Student: The target is a CAAX protease from Campylobacterales, possibly just one domain of it.

Target sequence: MRLRKQNTPQNNQSNLQDLLSKERLDSYESIQQHFENLKFIGDITPKIATIEVSLRNLLDRQLGGADSNWILNTSDEILKEELKRINKREKIVAPQTLSHHQYLSKVSLGIIIHLIKENNLQNALLNLDDIDFKKYSSSNRNHYFFGPNKSSDFLNINKVDIVLSLLQNIRNRSYHWENIFKTRNKNGKTYPRLTTKLNNTFIGVESNKIHLFLDDLLNTISKELLDIIKRV

Starting minibinder: GEKVTPEEGAEFTEMLLNMSDEEFLKFKNNMLKLAYYALLWDLKVAGSERSVQKAKDRYQEQLDNIKDFRDYYAKLHQ

Tutor: Every structure and outcome we discuss is computed, with the effects judged at the predicted interface rather than measured.

Student: What does F27D do in the binder's second helix?

Tutor: It ranks far lower than the starting design. Phe27 rests against Asn199 and Asn200 in a target loop, whereas the mutant has no reliable binding pose. Trading a broad ring for a small charged group may remove support that this sequence needs.

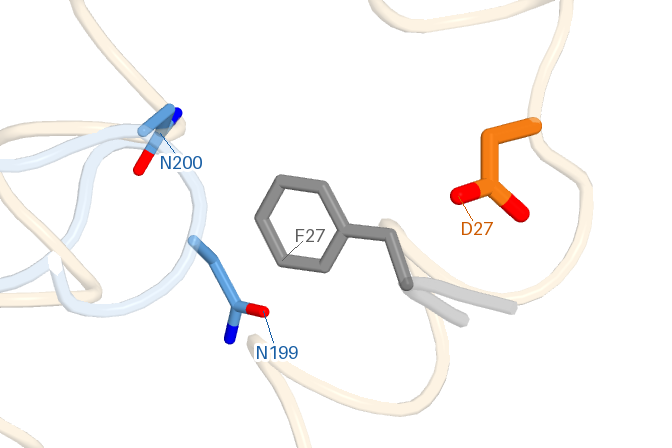
F27D overlaid on the parent's pose near Asn199 and Asn200, with the old side chain gray, the new one orange and target residues blue. These views use one predicted model apiece and draw its polar contacts as dashes; some don't hold up in repeat predictions, and the text doesn't count them.

Student: And E8R, in the first helix?

Tutor: Predicted affinity is much lower. Glu8 lies against the target's Phe145, but with arginine the binder cannot be placed confidently. The target's Arg141 is nearby, so repulsion between positive charges is a plausible cause.

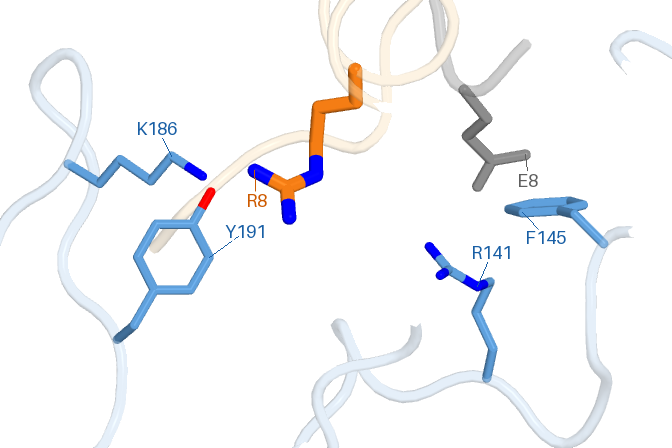
E8R overlaid on the parent's pose, with target residues Arg141, Phe145, Lys186 and Tyr191.

Student: How does V4I fare in the N-terminal loop?

Tutor: It underperforms badly in silico. Val4 nestles against the target's Phe145, Asn149 and Lys150, and isoleucine no longer reaches Lys150. The binder's Glu2 also loses target His143, and its Phe12 loses target Phe146. One extra carbon seems enough to unseat the neighbours.

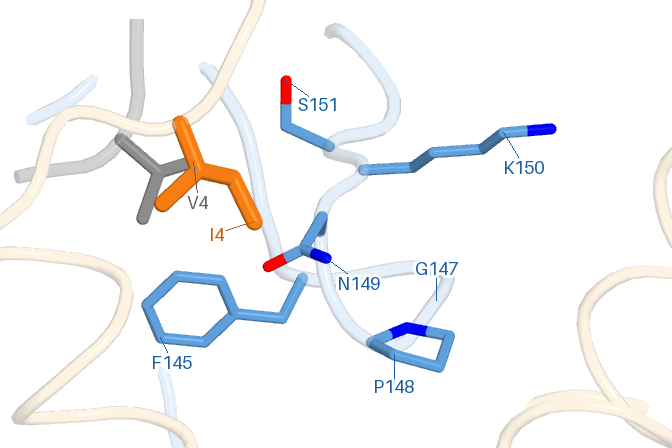
V4I among target residues including Phe145, Asn149 and Lys150.

Student: What about Q62I, in the third helix?

Tutor: The modelled interface deteriorates sharply. Gln62 hydrogen-bonds to the target's Ser152 and leans on Leu155, while isoleucine touches Phe146 instead. The binder's Asn65 gains contact with target Lys150, but Glu2 loses its backbone hydrogen bond with target Ser151. Hydrophobic contact apparently cannot replace what the amide provides.

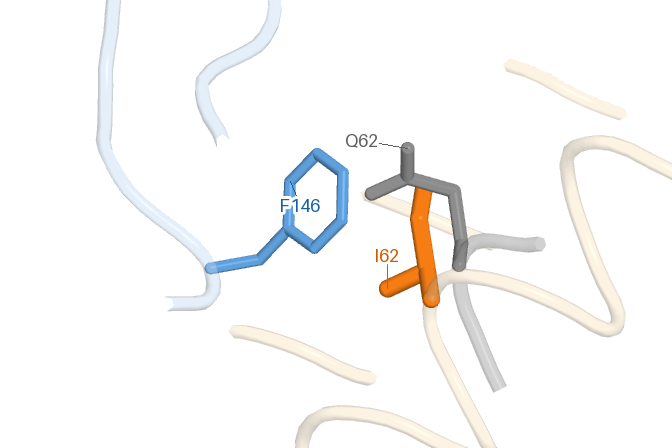
Q62I beside the target's Phe146, with the parent overlaid on the mutant's pose.

Student: What happens with E2K, near the N-terminus?

Tutor: That change is predicted to be very damaging. Glu2 forms a salt bridge with the target's Lys134 and both packs against and hydrogen-bonds to His143. Lysine gives these up, keeping the backbone bond with Ser151 and settling against Asp153. The binder's Arg58 also leaves target Leu155. A positive charge probably suits the approach to Lys134 poorly.

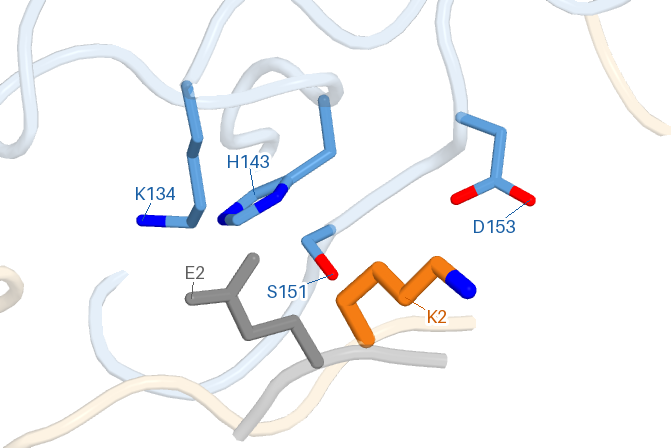
E2K with the target's Lys134, His143, Ser151 and Asp153.

Student: Back at position 4, how does V4L compare?

Tutor: It ranks far below the parent sequence. No trustworthy pose emerges, so I cannot say what becomes of valine's contacts with the target's Phe145, Asn149 and Lys150. Taken with isoleucine, this suggests a niche with little room for a larger side chain.

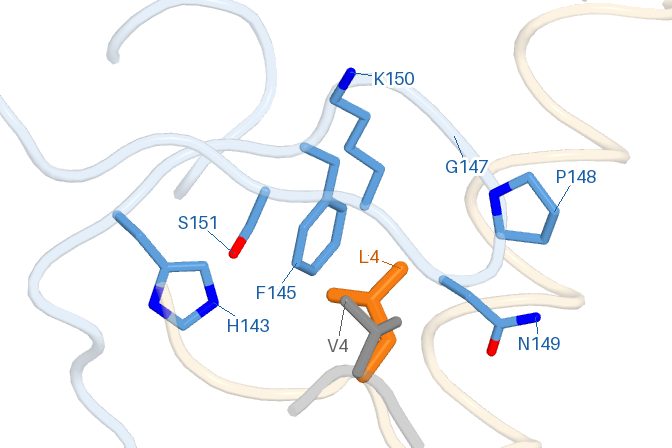
V4L near target residues including His143, Phe145, Asn149 and Lys150.

Student: What comes of N65Y, in the third helix?

Tutor: Predicted affinity drops steeply. Asn65 sits against the target's Phe146, whereas tyrosine lies on Lys150. Distant contacts shift as well: the binder's Leu34 moves from target Ile157 to Tyr144, Met31 leaves Tyr144, and Tyr37 loses its hydrogen bond to target Asn120. The ring may be pushing the binder into a poorer fit, despite some new contacts.

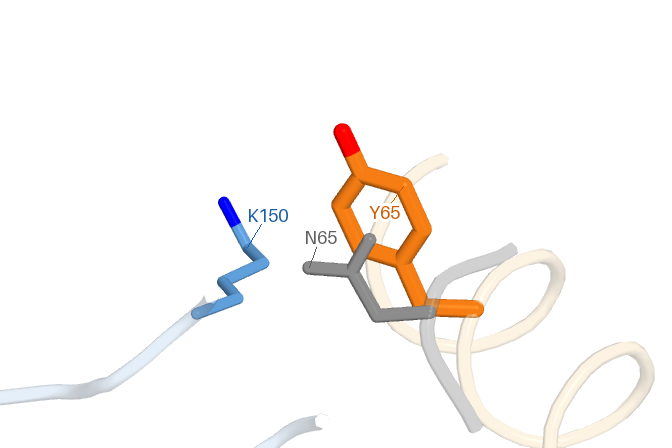
N65Y beside the target's Lys150, with the parent overlaid on the mutant's pose.

Student: And L34K, in the second helix?

Tutor: This mutant outperforms the parent sequence in silico. Leu34 packs against the target's Ile157. Lysine preserves that contact and adds a salt bridge to Asp161. Its hydrocarbon stem can do leucine's job while its charged tip reaches an acid, which likely explains the gain. L34K is carried forward into the parent sequence.

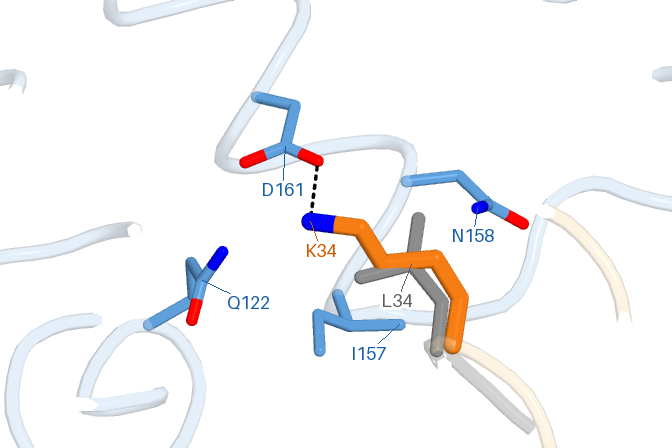
L34K with the target's Gln122, Ile157, Asn158 and Asp161.

Student: With Lys34 in place, what does Q62K do?

Tutor: It ranks much lower. In the new parent, Gln62 hydrogen-bonds to the target's Tyr144 as well as Ser152. Lysine retains Ser152 and the packing on Leu155, but not Tyr144. An amide can both donate and accept hydrogen bonds, while lysine only donates and brings a charge. That may matter, though the contact difference is small for such a drop.

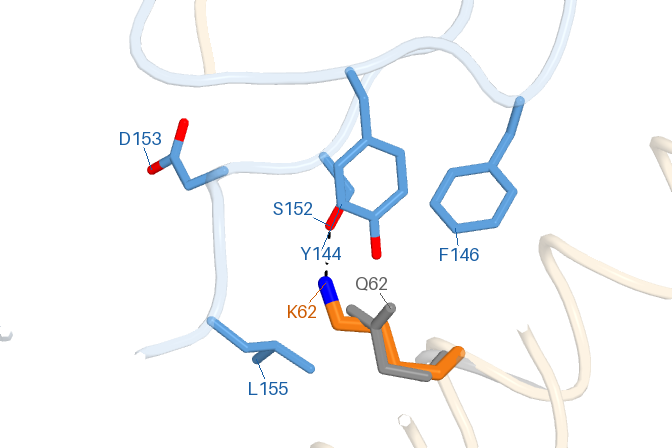
Q62K among target residues including Tyr144, Ser152 and Leu155.

Student: How about N65W?

Tutor: The modelled interface deteriorates severely. In this parent, Asn65 touches the target's Phe146 and hydrogen-bonds to Lys150. Tryptophan keeps Phe146 and reaches Ser152, but forfeits the hydrogen bond. The binder's Met31 and Gln62 both lose hold of target Tyr144, suggesting that the bulk disturbs its surroundings.

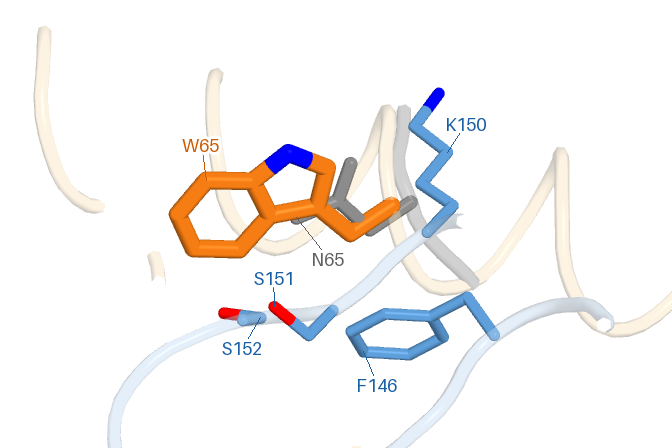
N65W with the target's Phe146, Lys150, Ser151 and Ser152.

Student: What is the effect of E2D?

Tutor: It is predicted to be tolerated, ranking about level with the parent sequence, which stays as it is. The shorter aspartate gives up the target's Lys134 and His143 and only grazes Ser151. Elsewhere, the binder's Asn30 gains a hydrogen bond to target Asn199, while Gln62 loses its bond to target Tyr144. The salt bridge thus looks dispensable, and the trouble with E2K may lie more in the reversed charge.

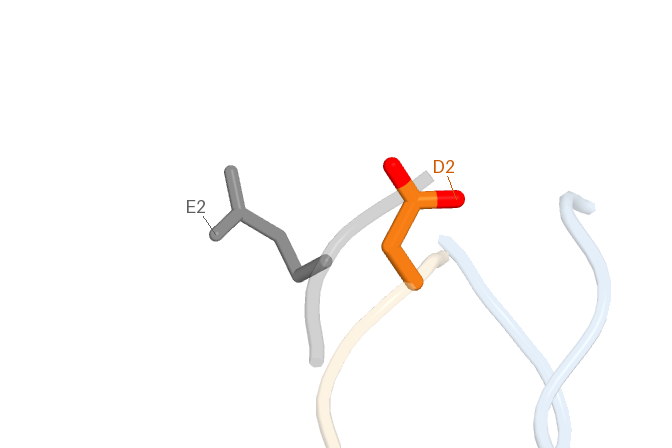
E2D with the parent overlaid on the mutant's pose and no target residue close enough to be drawn.

Student: Where does E8Q land?

Tutor: It ranks far lower. In the current parent, Glu8 forms a salt bridge with the target's Arg141 besides resting on Phe145. Glutamine has nearly the same shape and keeps Phe145, but the salt bridge is gone. Together with E8R, this points to the negative charge as the valuable feature.

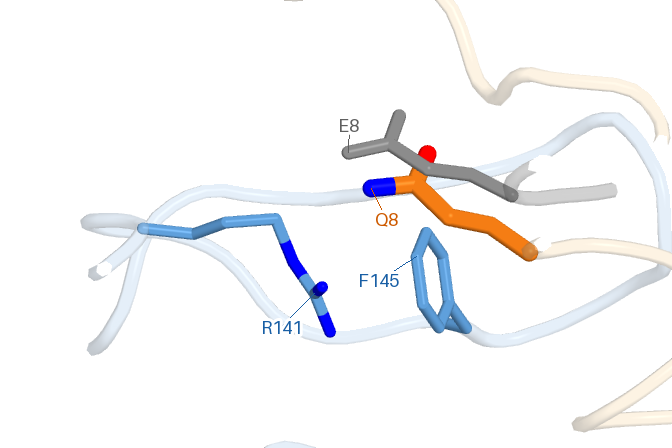
E8Q beside the target's Arg141 and Phe145.

Student: What about W41F, in the second helix?

Tutor: Predicted affinity is far lower. Trp41 spans Asn123 and Ala124 on a target helix, while phenylalanine reaches only Asn123. The binder's Tyr37 picks up a backbone hydrogen bond with Asn123, and its Ala38 meets target Leu155, but these do not compensate. The patch seems to need tryptophan's broader ring system.

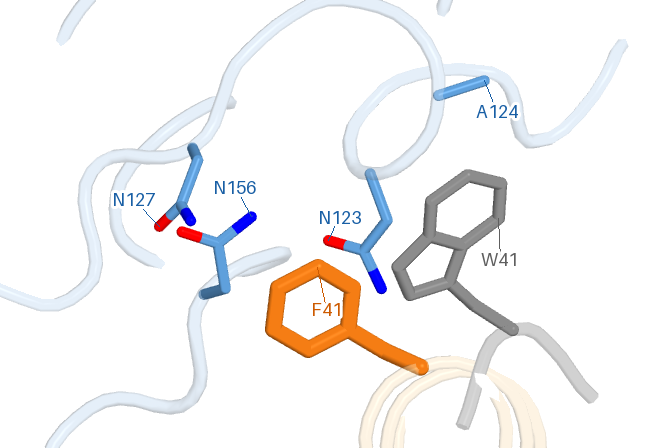
W41F with the target's Asn123, Ala124, Asn127 and Asn156.

Student: And N65F?

Tutor: It underperforms by a wide margin in silico. Phenylalanine touches the target's Phe146, Ser151 and Ser152, but cannot make asparagine's hydrogen bond to Lys150. New contacts appear elsewhere, yet the binder's Met31 parts from target Tyr144, as it does with tyrosine and tryptophan here. Aromatic rings appear too bulky for this position, however much they touch.

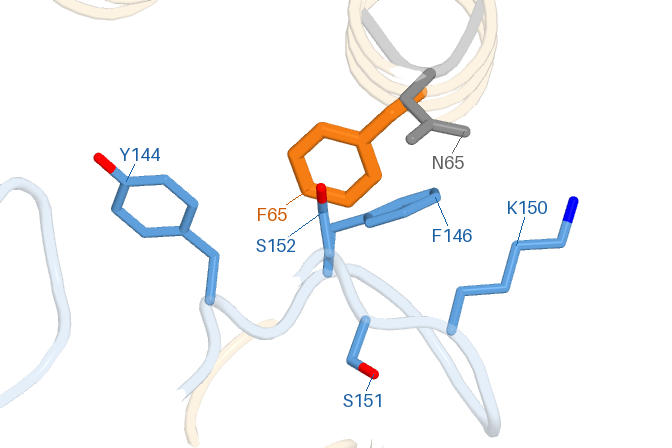
N65F among target residues including Tyr144, Phe146, Lys150 and Ser152.

Student: What does F27D do now that the parent sequence has Lys34?

Tutor: The modelled interface improves. Phe27 packs on the target's Asn199 and Asn200. Asp27 lets go of Asn200 but stays against Asn199 and forms a backbone hydrogen bond with it. The binder's Asn30 also bonds to Asn199, while Gln62 loses target Tyr144. F27D joins the parent sequence.

Only Lys34 distinguishes this mutant from the earlier F27D. Perhaps its salt bridge steadies the helix enough for a polar contact to replace the ring, although the earlier pose is too uncertain to confirm that.

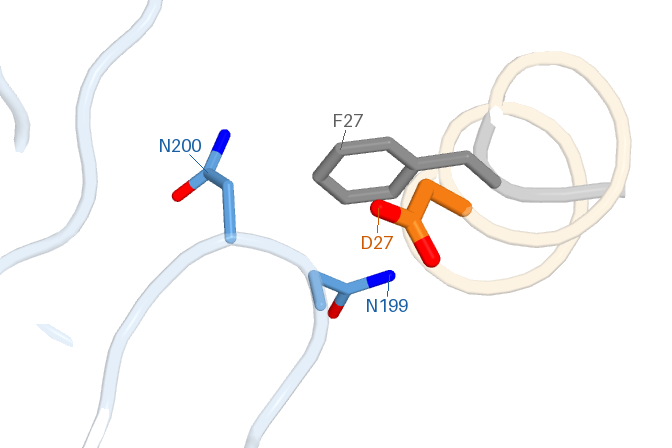
F27D in the Lys34 background, beside the target's Asn199 and Asn200.

Student: How does Y72F do, in the third helix?

Tutor: Predicted affinity is essentially unchanged, and the parent sequence keeps tyrosine. Either ring lies on the target's Pro148, so the hydroxyl seems to add little. The binder's Asp27 loses its backbone bond with target Asn199 at no evident cost, a warning against crediting that bond alone for the gain from F27D.

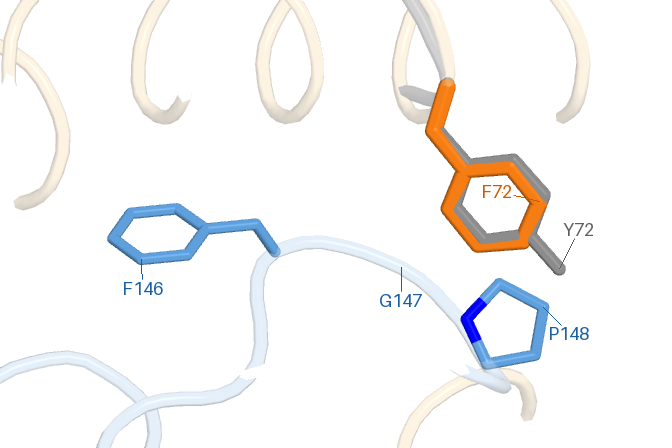
Y72F with the target's Phe146, Gly147 and Pro148.

Student: And K34W?

Tutor: It is predicted to be highly damaging. Lys34 touches the target's Ile157 and pairs with Asp161, whereas the tryptophan mutant yields no dependable pose. A bulky neutral ring cannot form that salt bridge, and Asp27 may again be left without the support it seems to need.

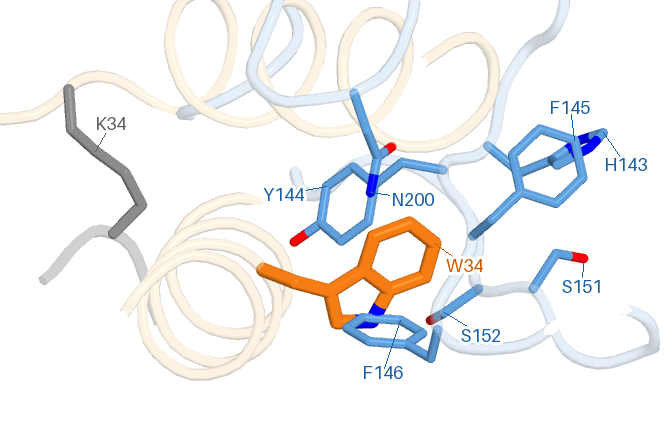
K34W overlaid on the parent's pose, with target residues including Tyr144, Phe146 and Asn200.

Student: Which design comes out best overall?

Tutor: The one carrying L34K and F27D. It ranks far higher than the starting design, and its interface is predicted with confidence.

Best sequence: GEKVTPEEGAEFTEMLLNMSDEEFLKDKNNMLKKAYYALLWDLKVAGSERSVQKAKDRYQEQLDNIKDFRDYYAKLHQ

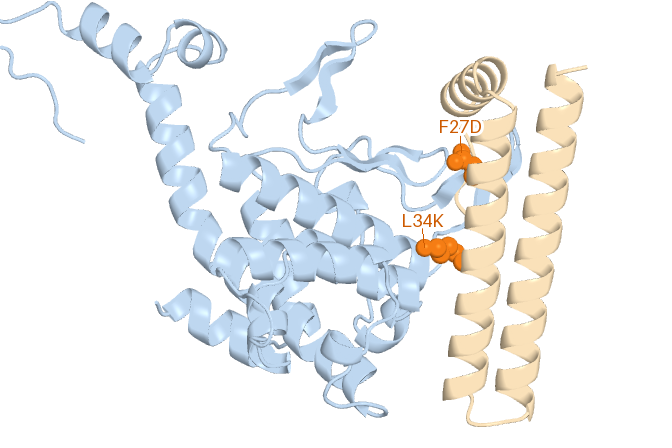
The whole final complex, with the target pale blue, the binder pale orange and the changed side chains at positions 27 and 34 as orange spheres.

Student: So what does this target want from a binder?

Tutor: The predictions favor close packing around the target's Tyr144, Phe145 and Phe146, supported by well-placed polar groups. On the binder, they favor lysine at 34 to reach Ile157 and Asp161, and aspartate at 27 by Asn199, though only with Lys34 present. They also favor a compact valine at 4, a broad tryptophan at 41, and amides at 62 and 65 for the target's Ser152 and Lys150. Glutamate is preferred at 8, even though its salt bridge to target Arg141 does not appear in every model.

Either acid serves at binder position 2, and either tyrosine or phenylalanine at 72. The binder's Phe12, Met15, Met31, Tyr37, Asp68 and Phe69 also contact the target, but are untested.

The changes to avoid, by these predictions, are a positive charge at 2, 8 or 62, loss of the charge at 8, isoleucine at 62, a larger side chain at 4, a smaller ring at 41, an aromatic at 65 and tryptophan at 34.